# Fitting a nanobody to a helical face of YxiS

A phenylalanine sits among acidic and aliphatic side chains on a helical face of YxiS, a protein from Bacillales and the target of this nanobody. Every structure here is modeled, so read each effect on binding as a prediction rather than a measurement.

Target sequence: MDNKSVEELIIKKYQDGEKTMIRLFVEWCRNHQLDPHMVYHLAYPEQEKNSILIEILEEIDQQDPLKIPDHTLLEVLQYFGNDELAFVVVDLIEKKSRRS

Starting nanobody: EVQLVESGGGVVQPGGSLRLSCAASGFTFDDGALHWVRQAPGKGPEWVSSIYLSSGITLYADSVKGRFTISRDNSKNTLYLQMNSLRPEDTALYYCARTERVVSRRSLIQGGVDYSSQGTLVTVSS

Each round modifies the best design so far and is compared with it. Substitutions carry forward only where noted.

## CDR2, CDR3 and the surface around target Phe87

Round 1 tries Y52L, and predicted affinity decreases. The binder's Tyr52 lies against target Val90 and Glu94, whereas the leucine variant has no reliable docked position. A smaller, branched side chain probably cannot replace the broad ring.

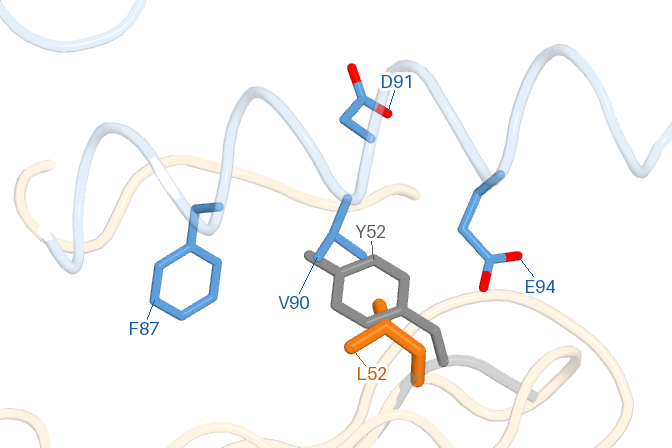
Y52L beside target Phe87, Val90, Asp91 and Glu94, with the old side chain gray, the new one orange and target residues blue. Dashes in these pictures mark polar contacts in a single prediction; the discussion ignores those that don't recur across predictions.

Round 2 combines V103L, R106I and L108V, leaving predicted binding essentially unchanged. Binder Leu103 reaches target Asp91, which the valine only grazed, and binder Arg101 gains a salt bridge to the same aspartate. Meanwhile, binder position 106 loses target Pro45 and position 108 loses target Phe87. These gains and losses may cancel.

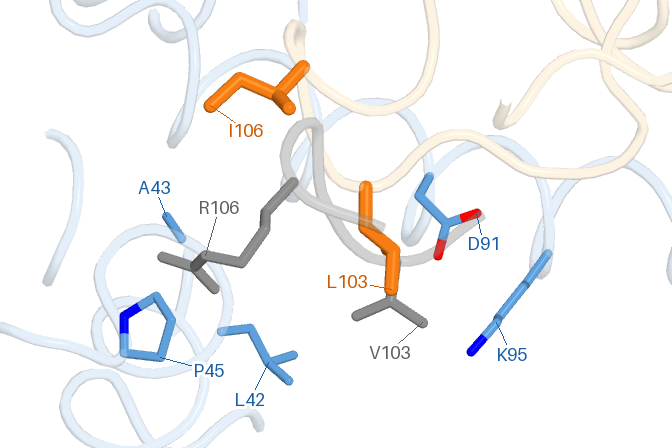
V103L and R106I with target Leu42, Ala43, Pro45, Asp91 and Lys95.

In round 3, L59F brings a predicted loss. Binder Leu59 nestles among target Gln78, Ala86, Phe87 and Val90, but with phenylalanine the placement of the nanobody becomes uncertain. Both side chains are hydrophobic, so shape is the likely problem.

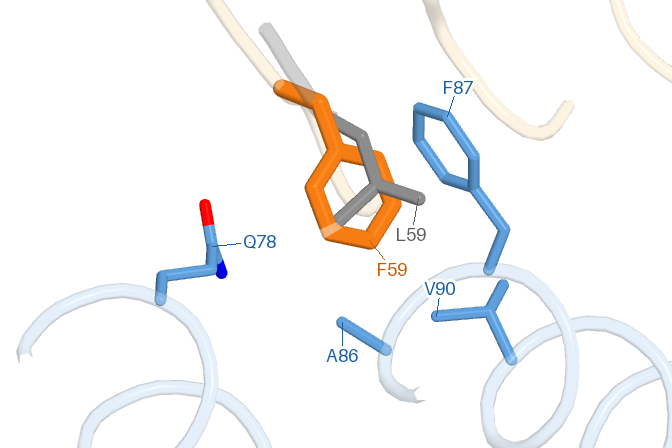
L59F among target Gln78, Ala86, Phe87 and Val90.

Round 4 introduces R101Y, and predicted affinity holds about level. Neither side chain makes lasting contact from this CDR3 position. Packing of binder Asp31 on target Arg98 and binder Val102 on target Phe87 disappears at no evident cost.

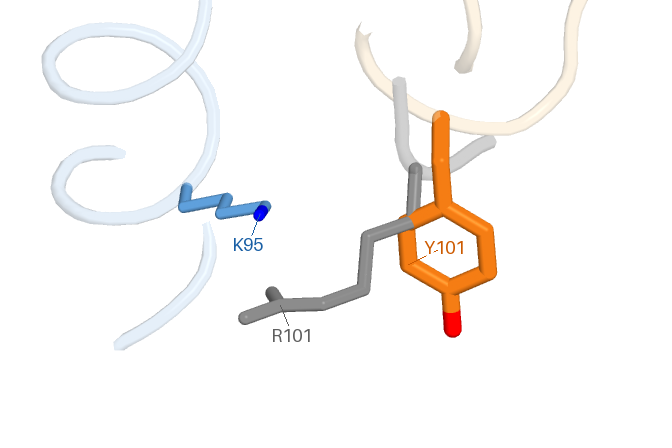
R101Y shown with target Lys95.

Round 5 makes Y52R, L59F and S104K together, and predicted binding is greatly reduced. Beforehand, binder Tyr52 and Leu59 both rest on target Val90, while binder Ser104 only brushes target Phe87. Afterward, no convincing complex emerges. L59F is already unfavorable alone, but the further damage cannot be assigned to either of the other substitutions.

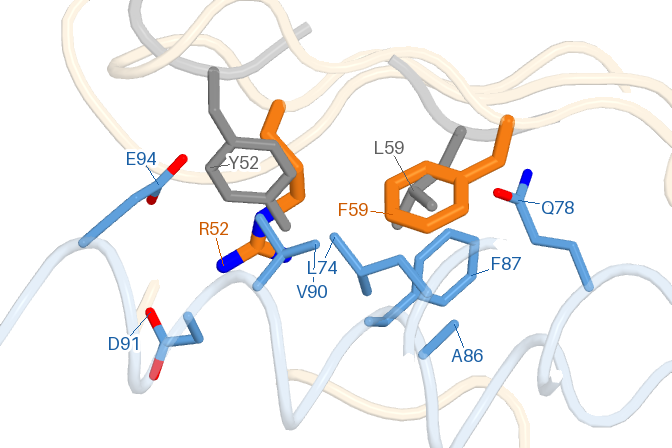
L59F and Y52R with target residues including Gln78, Phe87, Val90 and Glu94.

With S54K in round 6, predicted affinity stays about the same. Binder Ser54 has a backbone hydrogen bond to target Glu94, while the longer lysine instead lies along target Ser97 and Arg98. Binder Asp31 also stops packing against that arginine, so this looks like an even trade.

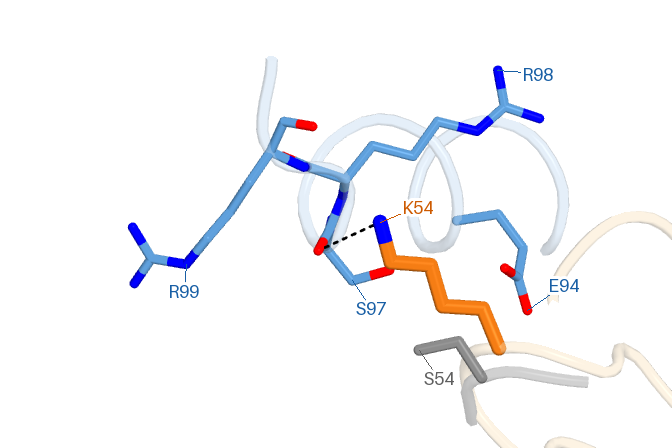
S54K near target Glu94, Ser97, Arg98 and Arg99.

## The acidic flanks and the patch around target Val90

Round 7 tests R105I, and predicted affinity increases. Binder Arg105 forms a salt bridge with target Glu84. Isoleucine gives that up, yet keeps the backbone hydrogen bond to Glu84 and the packing on target Glu84 and Phe87, and adds target Asp83. Neighboring binder Arg106 takes over the salt bridge, while binder Asp31 loses its packing on target Arg98. The benefit plausibly comes from a division of labor, with one side chain packing and the next pairing the charge. R105I carries forward.

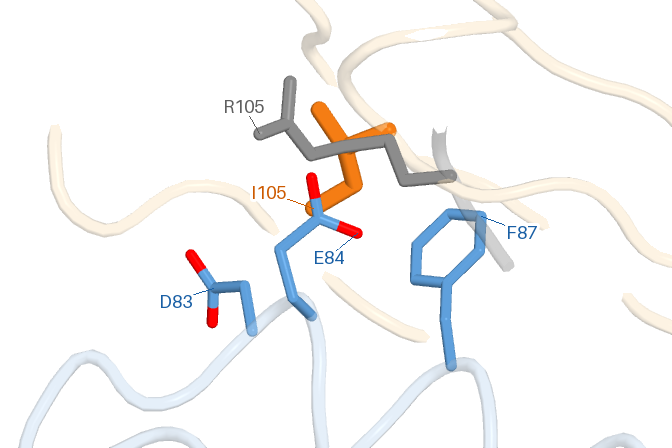
R105I against target Asp83, Glu84 and Phe87.

L59V, in round 8, produces a large predicted loss. Leucine's fit against target Gln78, Ala86, Phe87 and Val90 gives way to a poorly defined complex. Valine is one carbon shorter and branches closer to the backbone, so it may fail to span this patch.

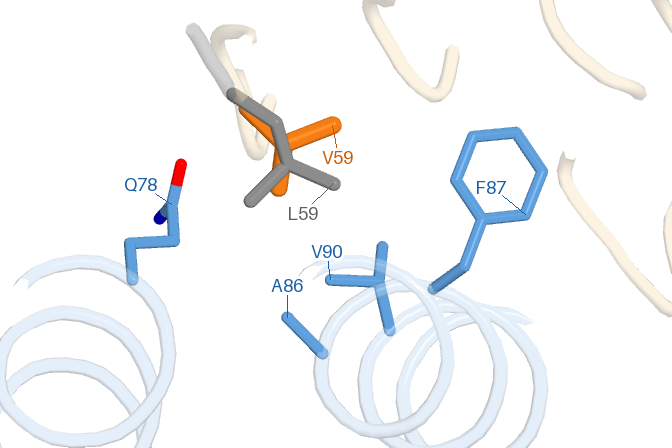
L59V among target Gln78, Ala86, Phe87 and Val90.

Round 9 combines I57D, I105M and R106Q, and predicted binding is reduced. Binder Asp57 loses target Ile93 and puts a charge against nonpolar target Leu74 and Val90. Binder Met105 keeps isoleucine's packing partners but not its backbone hydrogen bond to target Glu84. Binder Gln106 merely grazes that glutamate, giving up arginine's salt bridge and its contacts with target Ala43 and Pro45.

Binder Val102 also leaves target Phe87, and new contacts with target Glu94, Ser97 and Arg98 apparently do not compensate. Any of the three substitutions could contribute.

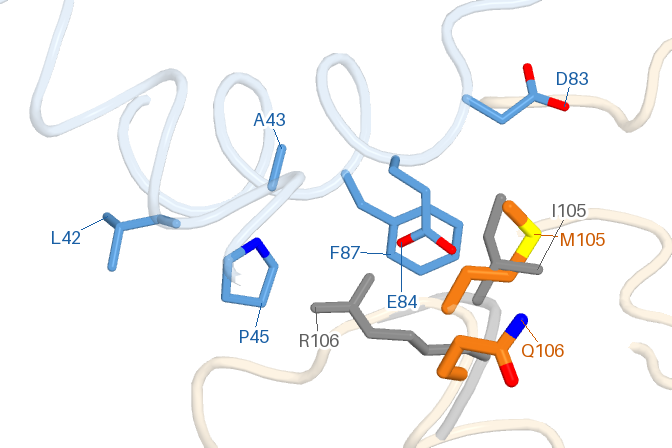
I105M and R106Q with target Leu42, Ala43, Pro45, Asp83, Glu84 and Phe87.

Round 10 tries L59H, and predicted affinity decreases sharply. Where leucine fits beside target Ala86, Phe87 and Val90, histidine yields no dependable binding arrangement. Taken with phenylalanine and valine, this polar ring suggests that the site needs leucine's particular length and shape as well as its nonpolar surface.

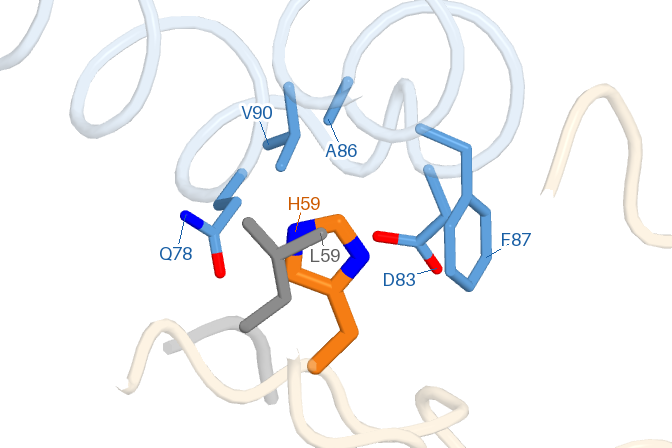
L59H with target Gln78, Asp83, Ala86, Phe87 and Val90.

For S55H in round 11, the result is a predicted loss. Histidine retains serine's hydrogen bonds to target Glu94 and adds packing on target Ile93 and Ser97, so the local contacts do not explain the outcome. Farther away, binder Arg106 loses target Ala43 and Pro45, which may mean that the bulkier residue shifts the nanobody.

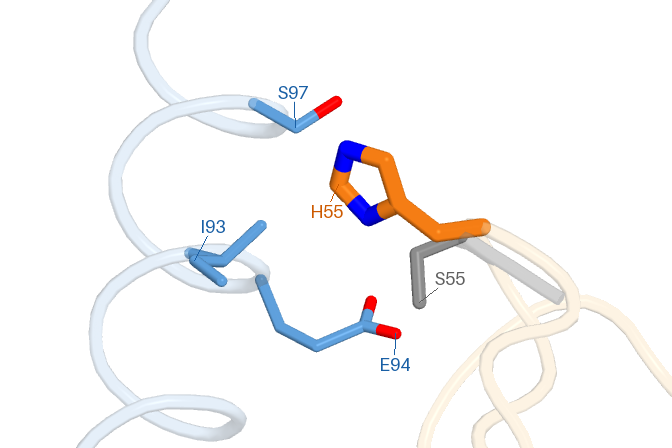
S55H beside target Ile93, Glu94 and Ser97.

Round 12 makes V103I, and predicted binding is improved. Binder Val103 hardly reaches target Phe87, whereas isoleucine settles against target Asp91, and binder Arg101 gains a salt bridge to that aspartate. The extra carbon may help seat CDR3. Leucine gives similar contacts in round 2, where the accompanying substitutions could mask a benefit. V103I is kept.

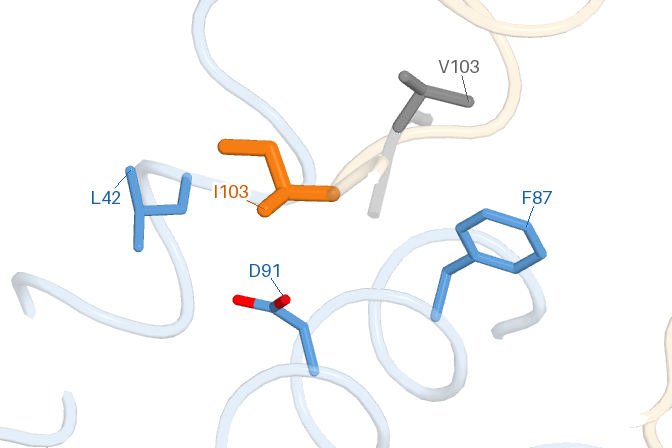
V103I with target Leu42, Phe87 and Asp91.

In round 13, R106N causes a large predicted loss. Binder Arg106 now hydrogen bonds to the backbone of target Leu42 and Ala43, leans on target Pro45, and holds target Glu84 through packing, a backbone hydrogen bond and a salt bridge. Short, neutral asparagine only skims the glutamate. Arginine's reach and charge appear to link two parts of the target. Its replacement may be tolerated in round 2 because, before R105I, it only packs against target Pro45.

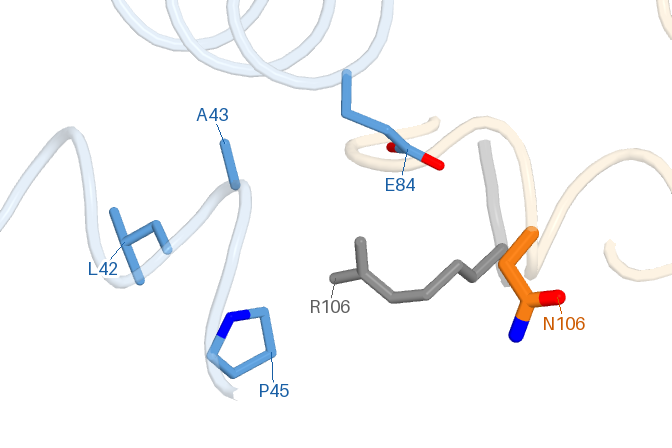
R106N with target Leu42, Ala43, Pro45 and Glu84.

## CDR1 and CDR2 along the target helix from Phe87 to Arg98

Round 14 brings together A33G, Y52F and S54I for a predicted gain. Binder position 33 has no stable target contact before or after. Without the tyrosine hydroxyl, binder Phe52 keeps target Val90 and exchanges target Glu94 for Phe87, a more hydrophobic neighbor. Binder Ile54 packs along target Glu94 and Arg98 and makes a backbone hydrogen bond to Glu94, which serine by this stage scarcely touches.

Binder Ser55 also gains a backbone hydrogen bond to that glutamate, while binder Arg101 loses target Asp91 and Lys95. Better CDR2 packing is a reasonable explanation, though no substitution is isolated. All three carry forward.

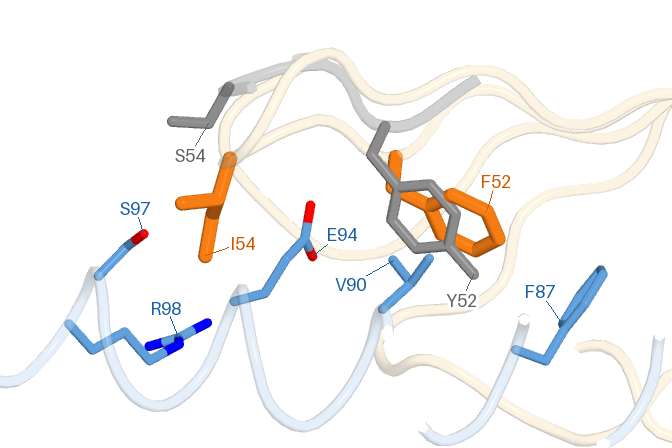
Y52F and S54I with target Phe87, Val90, Glu94, Ser97 and Arg98.

Round 15 tests F52L, and predicted binding is strongly reduced. Leucine keeps target Val90 but touches target Glu94 in place of Phe87. Binder Ile57 also loses target Ile93, although binder Lys65 gains a salt bridge to target Asp83. Together with round 1, this points to a need for an aromatic ring at binder position 52.

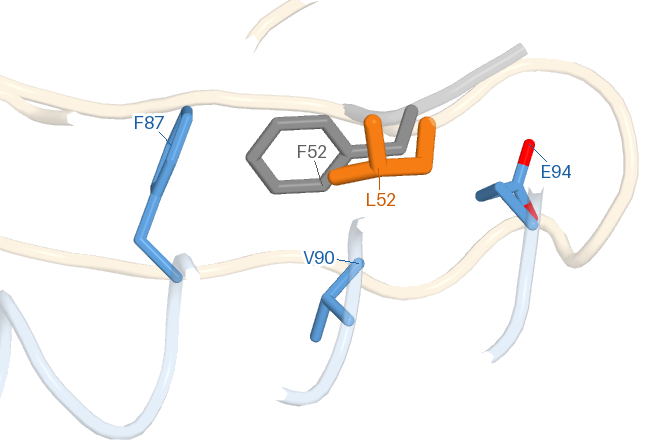
F52L beside target Phe87, Val90 and Glu94.

D31M, in round 16, leaves predicted affinity much as it is. Binder Asp31 both packs against target Arg98 and forms a salt bridge with it, while methionine keeps only the packing. The ion pair may be worth little, as is common where water competes for the charges.

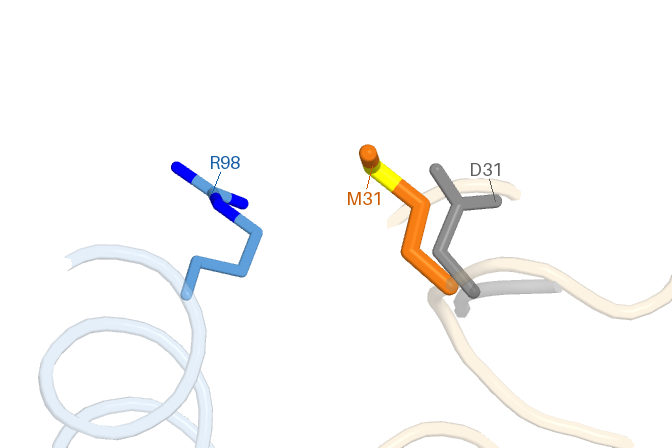
D31M next to target Arg98.

Round 17 introduces S50R, and predicted affinity decreases steeply. Binder Ser50 makes only glancing contact with target Phe87, and the arginine variant cannot be placed with confidence. There is probably too little room for a long, charged side chain beside that ring.

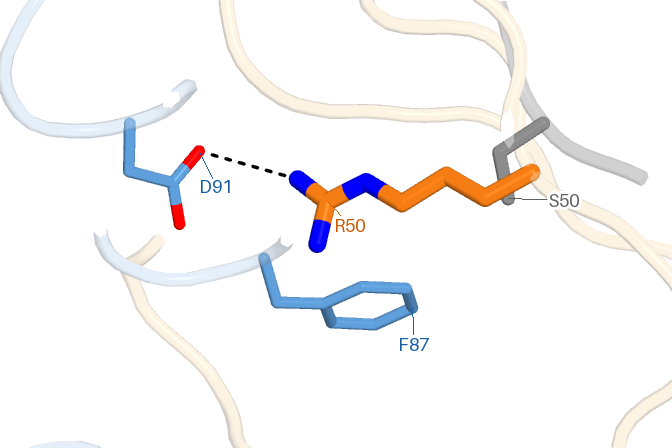
S50R with target Phe87 and Asp91.

## The assembled interface

The best design overall comes from round 14 and carries A33G, Y52F, S54I, V103I and R105I. Its predicted binding is greatly improved over the start, with moderate confidence in the modeled interface.

Final nanobody: EVQLVESGGGVVQPGGSLRLSCAASGFTFDDGGLHWVRQAPGKGPEWVSSIFLISGITLYADSVKGRFTISRDNSKNTLYLQMNSLRPEDTALYYCARTERVISIRSLIQGGVDYSSQGTLVTVSS

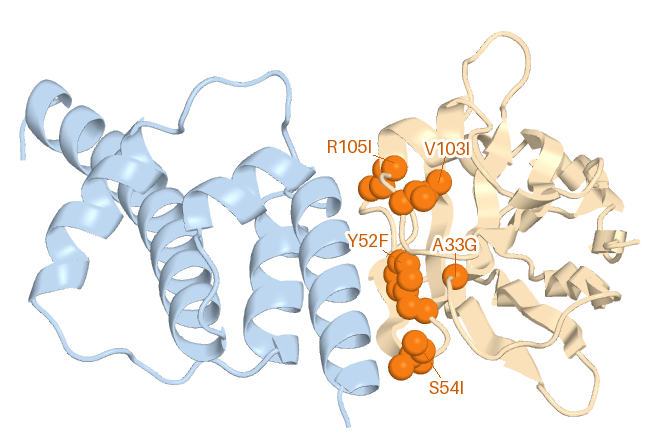
The whole final complex, with the target pale blue, the binder pale orange and side chains that differ from the start as orange spheres.

The predictions favor a closely fitted hydrophobic cover over target Phe87 and Val90. On the binder, that means leucine at 59 and an aromatic ring at 52, supported by Trp47, Ile57, Val102 and Leu108. In CDR3, they favor isoleucine at 103 against target Asp91 and at 105 against target Asp83, Glu84 and Phe87, with binder Arg106 linking target Glu84 to the backbone of target Ala43. Near target Glu94, binder position 55 does better with serine than histidine, and isoleucine at 54 belongs to a favorable combination. Binder positions 31 and 101 tolerate the replacements tried.

To preserve predicted affinity, avoid rings or a shorter side chain at binder position 59, leucine at 52 and arginine at 50, and keep a long, positively charged side chain at 106 once isoleucine occupies 105.